# A minibinder against ThiS

The target was the sulfur carrier protein ThiS from Verrucomicrobiota.

Target sequence: MSIQLNGKPHPLTAPITLSALLESLGLGGKPVVAELNGQPVLPRNFPSSQIQPGDSLEIITLAAGG

Starting binder sequence: MLKFLENKDFGEPLSPEEREKVINYIRVIATIFLEEGWSLEETEKISNKFFEKKAGKDPRLIRIYRKVNEALMKIVRKIAAMQ

Predicted starting complex, target first:
Amino acid sequence: MSIQLNGKPHPLTAPITLSALLESLGLGGKPVVAELNGQPVLPRNFPSSQIQPGDSLEIITLAAGG
Amino acid sequence: MLKFLENKDFGEPLSPEEREKVINYIRVIATIFLEEGWSLEETEKISNKFFEKKAGKDPRLIRIYRKVNEALMKIVRKIAAMQ
């Protein structure tokens, strides 16, 4: 069971919040722009936005190599 | 302050659906700058990446989102200059 993260499969077996996912990726507290299933998510909504298996998530950071 | 951009014509006629998307994108970038405290440089860089990704290879969307990004950054820079 997985999500699509920036167009690649990413394992996810149970729902988590977007904030928890970002922390697991080392991006907690970092400047990011996120879209969940084509809808932009405001940073204040990261803790309440649920990510489920089958979701499509796009994350844009300032990290090099994009 | 972002209401000016909600009604702007970005050089192309926008459908209601396209306009709603543009407004949402503007709000996300503005929130990063105003509420998350990103620097002007960080905001410009992420805004450029964001709109480039949204436009993809569609020439019409490239033109539209470039103008949207330019208009948004003009406002962001004005706000930064006041501080």

All structures and changes in binding described here were computed predictions, not laboratory measurements.

## Helix 2 and the loop near the binder's N terminus

Y25A left predicted affinity about the same. In binder helix 2, Y25 had only grazed target E35, and the alanine made no lasting contact. Binder I32 also lost its contact with target V33, and binder E35 its salt bridge to target R44. The ring seemed to contribute little in this pose, and the starting design remained the running best.

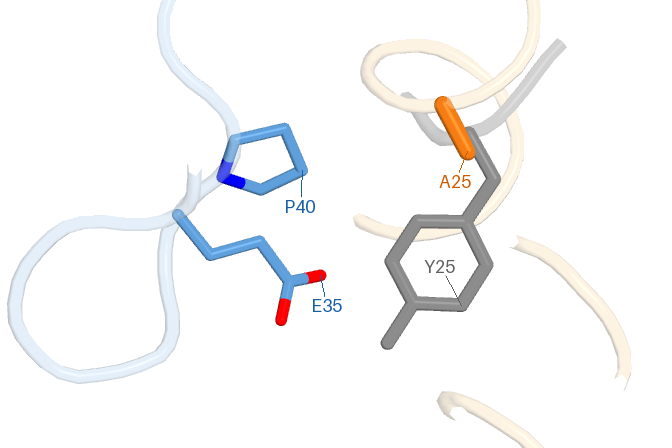
Y25A near target E35 and P40, with the old side chain in gray, the new one in orange and target residues in blue. In every panel, a dashed line is a polar contact in that particular model; some don't hold up in repeat predictions, and the text doesn't count them.

K8F brought a large predicted gain. Neither lysine nor phenylalanine at this loop position touched the target steadily. Elsewhere, binder Y25 gained a hydrogen bond to target E35, binder I32 moved from target V33 to P43, and binder E35 settled against target R44. The effect may have come through the binder's fold or orientation, but the contacts did not show how. K8F was carried forward.

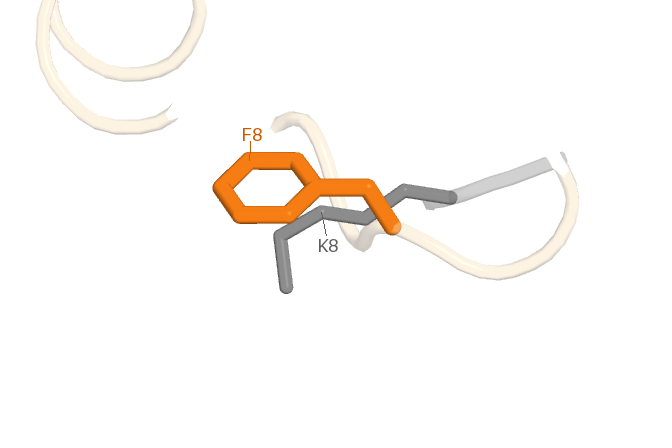
K8F, with the old binder laid onto the new pose and no target residue close enough to be drawn.

## The helices facing target P40, P43 and L62

The K45W mutant was predicted to bind worse than the running best. In helix 3, K45 had just brushed target L62, whereas tryptophan rested against it. One turn along, however, binder K49 lost both its packing against target I60 and its hydrogen bond to the backbone of target T61. The added hydrophobic contact apparently did not repay that cost, and the mutation was dropped.

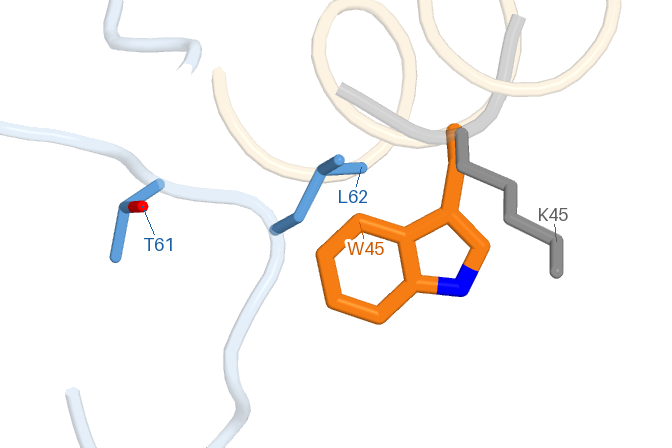
K45W beside target T61 and L62.

Together, N24G, E36R and F50I caused a large predicted loss. In helix 2, N24 had lightly touched target P40 and E36 had lain against target P43, while F50 in helix 3 had covered target V33, E35 and I60. The mutant could not be placed reliably on the target and was discarded. Glycine can destabilize a helix, arginine reversed a charge and isoleucine removed a broad ring, so any of the three could have contributed.

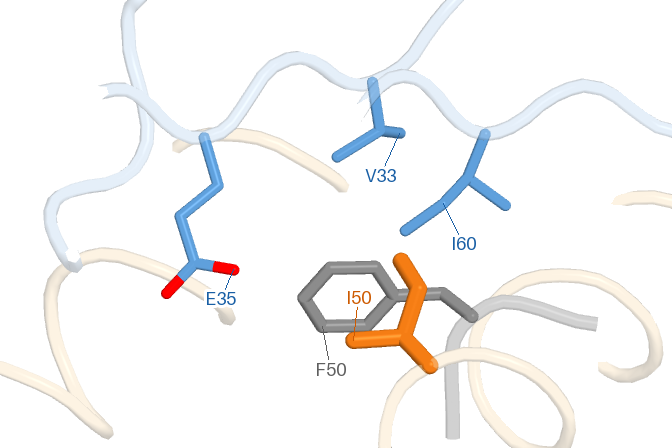
F50I with target V33, E35 and I60.

The mutant combining E42Y, K45L and I46F, all in helix 3, was expected to be a much weaker binder. Binder E42 had contacted target L62, K45 had grazed it, and I46 had nestled among target P31, V32, V33, T61 and L62. No trustworthy bound model emerged. Phenylalanine may have crowded the site that isoleucine filled, although the mutations were not tested separately. None was kept.

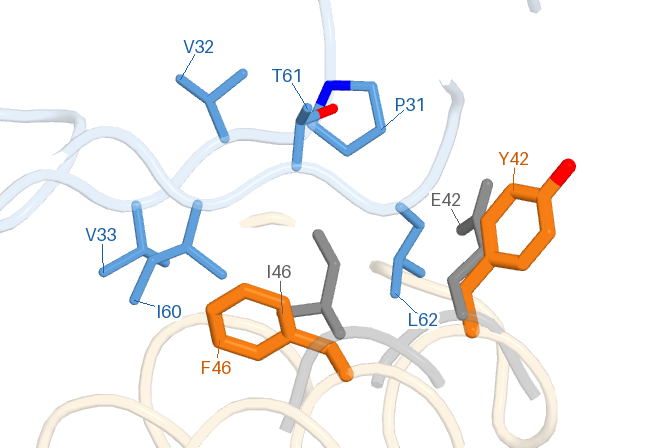
I46F and E42Y with target P31, V32, V33, I60, T61 and L62.

N24D made no appreciable difference to predicted binding. Like the asparagine before it, this helix 2 aspartate only skimmed target P40, and binder K21 gained a hydrogen bond to the backbone of target G38. A negative charge seemed tolerable at this edge of the interface, but the running best stayed as it was.

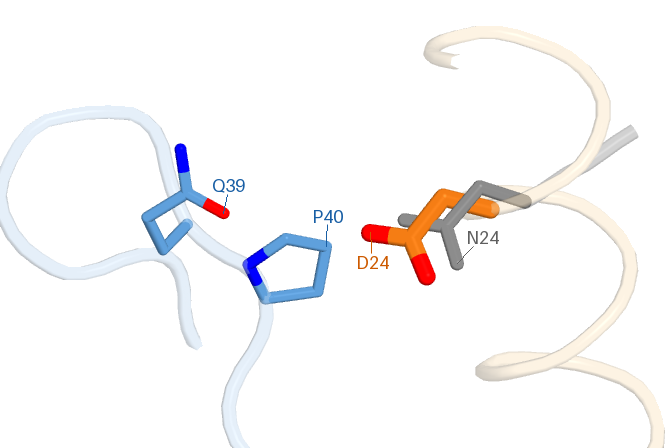
N24D near target Q39 and P40.

F50Y was about level with the running best by the score. Tyrosine preserved the contacts of this helix 3 ring with target V33, E35 and I60, and added a hydrogen bond to that glutamate. Meanwhile, binder Y25 lost its own bond to the same residue. One donor had apparently replaced another for no net benefit, and F50 was retained.

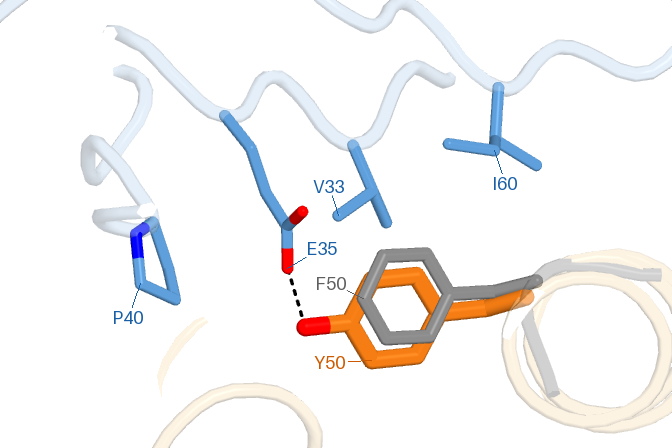
F50Y among target V33, E35, P40 and I60.

With E36Q, predicted affinity was lower. Glutamine lay against target P43 just as the helix 2 glutamate had, but neighbouring binder E35 stopped packing against target R44. Since the two side chains are similar in shape, the loss suggested that negative charge was useful near that arginine. The running best kept E36.

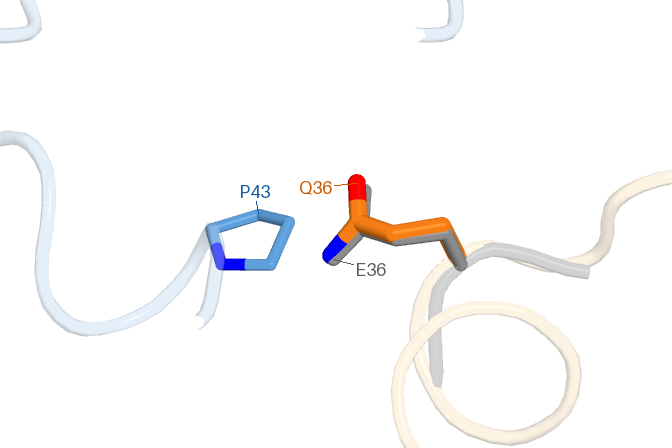
E36Q next to target P43.

## Helix 3 and the loop before it

K54Y was far inferior by the score. This helix 3 lysine had formed a salt bridge with target E35, and the mutant had no reliable placement on the target. Tyrosine can donate a hydrogen bond, but it lacks the positive charge and flexibility that probably suited lysine to the carboxylate. The mutation was not adopted.

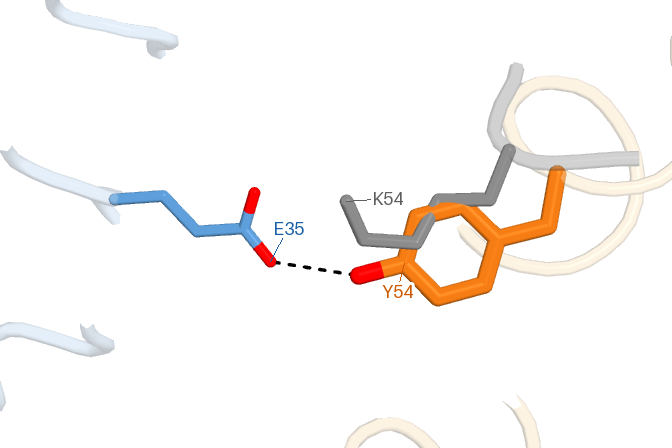
K54Y with target E35.

K45Y resulted in a predicted loss. Tyrosine turned the lysine's faint touch on target L62 into steady packing and formed a hydrogen bond to the backbone of target G66. Yet binder I46 lost contact with target T61, and binder K49 again let go of target I60 and the T61 backbone. Both aromatics tried at position 45 thus appeared to gain local contact at the expense of K49. K45 stayed.

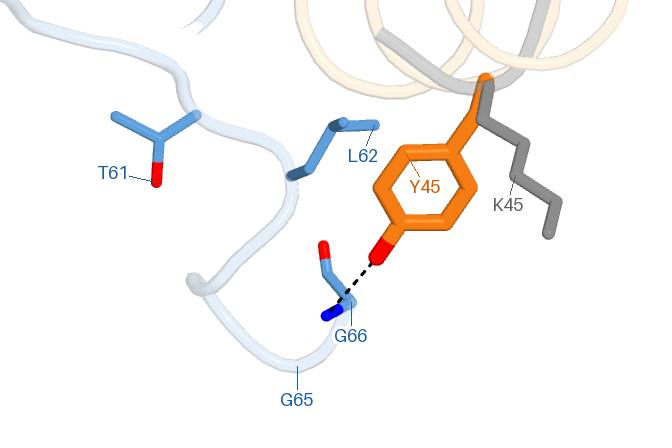
K45Y alongside target T61, L62, G65 and G66.

The E42L mutant was predicted to bind much better. In helix 3, glutamate had leaned on target L62, while the new leucine met target P31 instead. Binder I46 lost its contact with target T61. Proline and leucine offer a carboxylate no charged partner, so a hydrophobic side chain was plausibly the better match for this patch. E42L joined K8F in the running best.

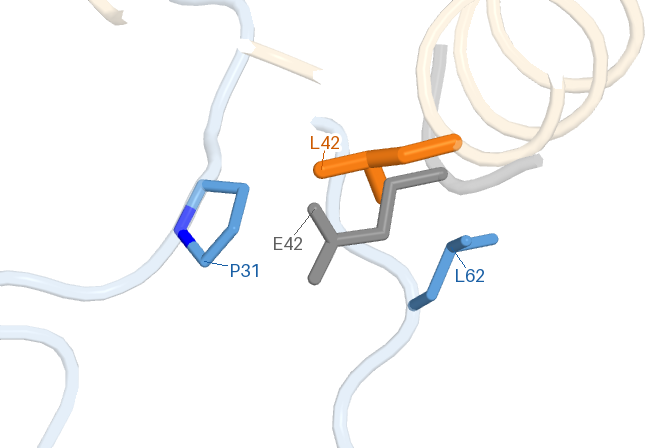
E42L with target P31 and L62.

Predicted affinity was much lower with W38Y. From the loop between helices 2 and 3, W38 had spread across target P31, V32 and V33. The tyrosine mutant gave no dependable model of the complex, suggesting that a smaller aromatic with a polar tip could not cover this nonpolar stretch adequately. W38 was kept.

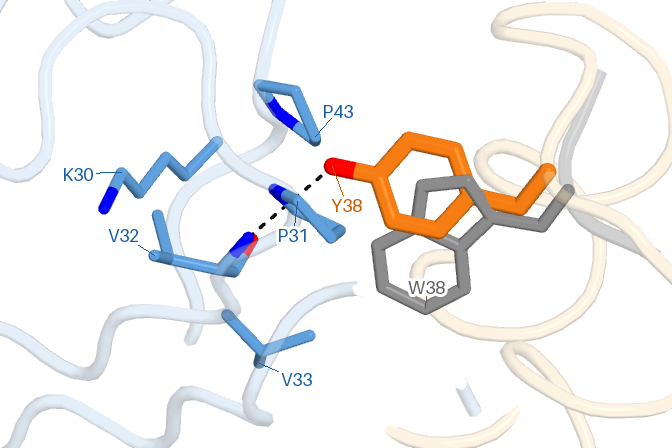
W38Y with target K30, P31, V32, V33 and P43.

## The surface around target V33, P40 and L42

T31V was expected to make a weaker binder and was set aside. Both threonine and valine at this helix 2 position rested on target L42, and nothing changed elsewhere in the interface. The mutation exchanged a hydroxyl for a methyl at nearly constant size, but the contacts did not explain why that mattered.

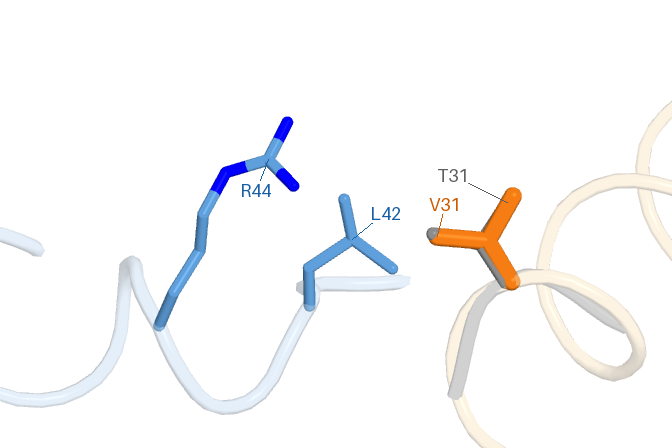
T31V near target L42 and R44.

A large predicted loss followed F50M. Phenylalanine had spanned target V33 and I60, whereas methionine reached only V33. Binder Y25 lost its hydrogen bond to target E35 and its contact with target P40, and binder E35 no longer packed against target R44. New packing by binder N24, K49 and K53, on target P40, L62 and E58 respectively, did not compensate. Given that tyrosine had been tolerated, the site seemed to need an aromatic ring bridging the two target strands. F50 remained.

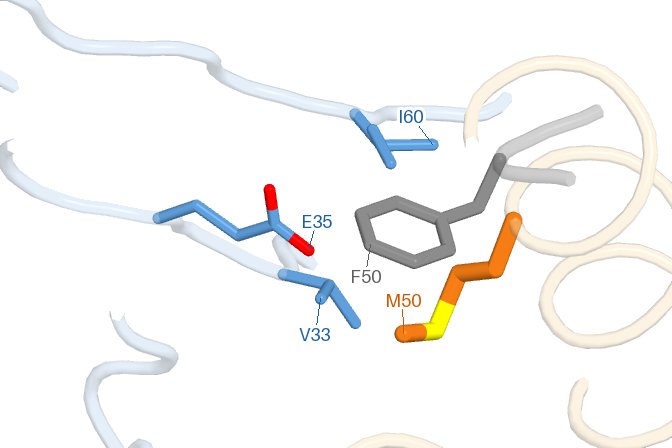
F50M facing target V33, E35 and I60.

The V28N mutant was predicted to bind about as well as the running best. Asparagine kept the helix 2 valine's contact with target P40. Binder F50 gained packing against target E35 and binder K53 against target I60, while binder Y25 lost its hold on target E35 and P40. These shifts may have cancelled out. Position 28 apparently tolerated a small polar residue, but the mutation was not carried forward.

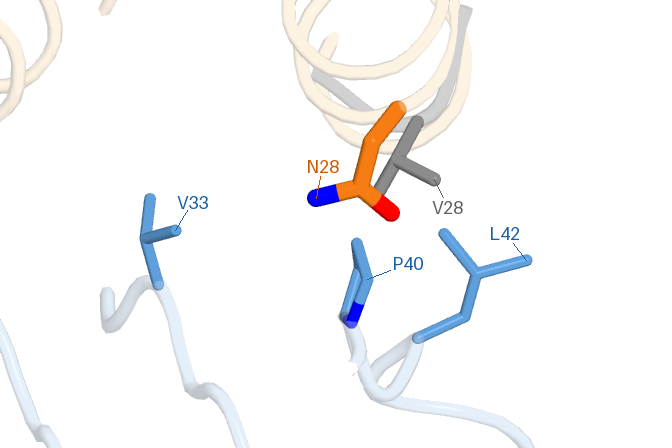
V28N with target V33, P40 and L42.

W38I was predicted to bind far worse. With isoleucine replacing the loop tryptophan that had covered target P31, V32 and V33, the binder could not be positioned with any certainty. Neither a smaller aromatic nor a branched aliphatic residue had substituted for W38, which pointed to a need for the broad indole ring. The running best was unchanged.

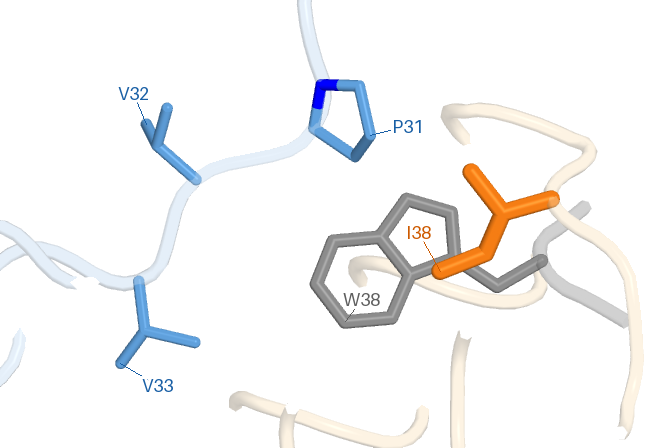
W38I with target P31, V32 and V33.

Combining V28Y, I29F and K74F gave higher predicted affinity. In helix 2, V28 had touched only target P40, whereas Y28 lay against target V33, P40, V41 and L42 and made hydrogen bonds to the backbone of target A34 and V41. Binder F29 reached target V33, where I29 had made no lasting contact, and binder F50 gained packing against target E35. Position 74 in helix 4 had no steady target contact before or after. Tyrosine's mix of nonpolar packing and backbone hydrogen bonding offered a plausible explanation, but no mutant isolated it. All three mutations were kept.

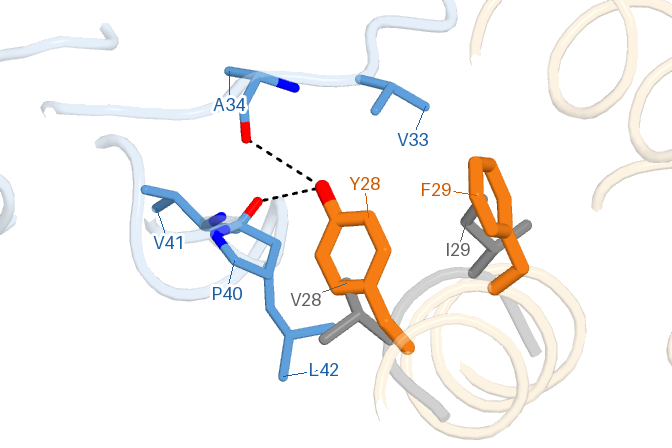
V28Y and I29F with target V33, A34, P40, V41 and L42.

## The whole interface

The best design overall carried K8F, V28Y, I29F, E42L and K74F. It was predicted to bind far better than the starting design, and its interface was modelled with confidence.

Final binder sequence: MLKFLENFDFGEPLSPEEREKVINYIRYFATIFLEEGWSLELTEKISNKFFEKKAGKDPRLIRIYRKVNEALMFIVRKIAAMQ

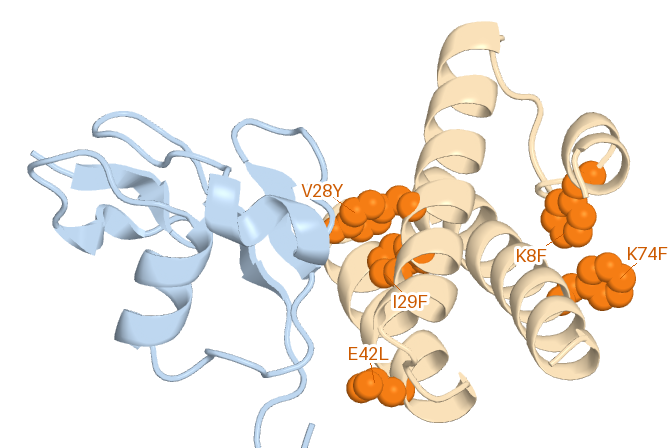
The whole final complex, with the target in pale blue, the binder in pale orange and the side chains that differ from the start as orange spheres.

The predictions favored well-fitted nonpolar coverage of target P31, V32, V33, I60 and L62. On the binder, that meant tryptophan at 38, leucine in preference to glutamate at 42, and phenylalanine or tyrosine at 50. Binder I46 sat on the same patch, although it was never varied alone. Binder Y28 and F29 added aromatic contact with target V33, and Y28 also reached the loop from target P40 to L42, but they were favored only as a group with F74. Away from the interface, binder F8 was strongly favored for reasons that remained unclear.

Around this core, the predictions favored complementary charges: binder K54 opposite target E35, and the acidic binder pair E35 and E36 near target P43 and R44. Binder K53 paired with target E58, and binder K49 bonded to the target T61 backbone, though neither lysine was mutated. Threonine was preferred to valine at binder position 31, while the mutations tried singly at 24 and 25 made little difference.

The binder changes to avoid, by these predictions, were shrinking W38, removing the ring at 50, giving up the charge at 36 or 54, and placing a bulky aromatic at 45, where closer contact with target L62 came with the loss of binder K49's hold on target I60 and T61.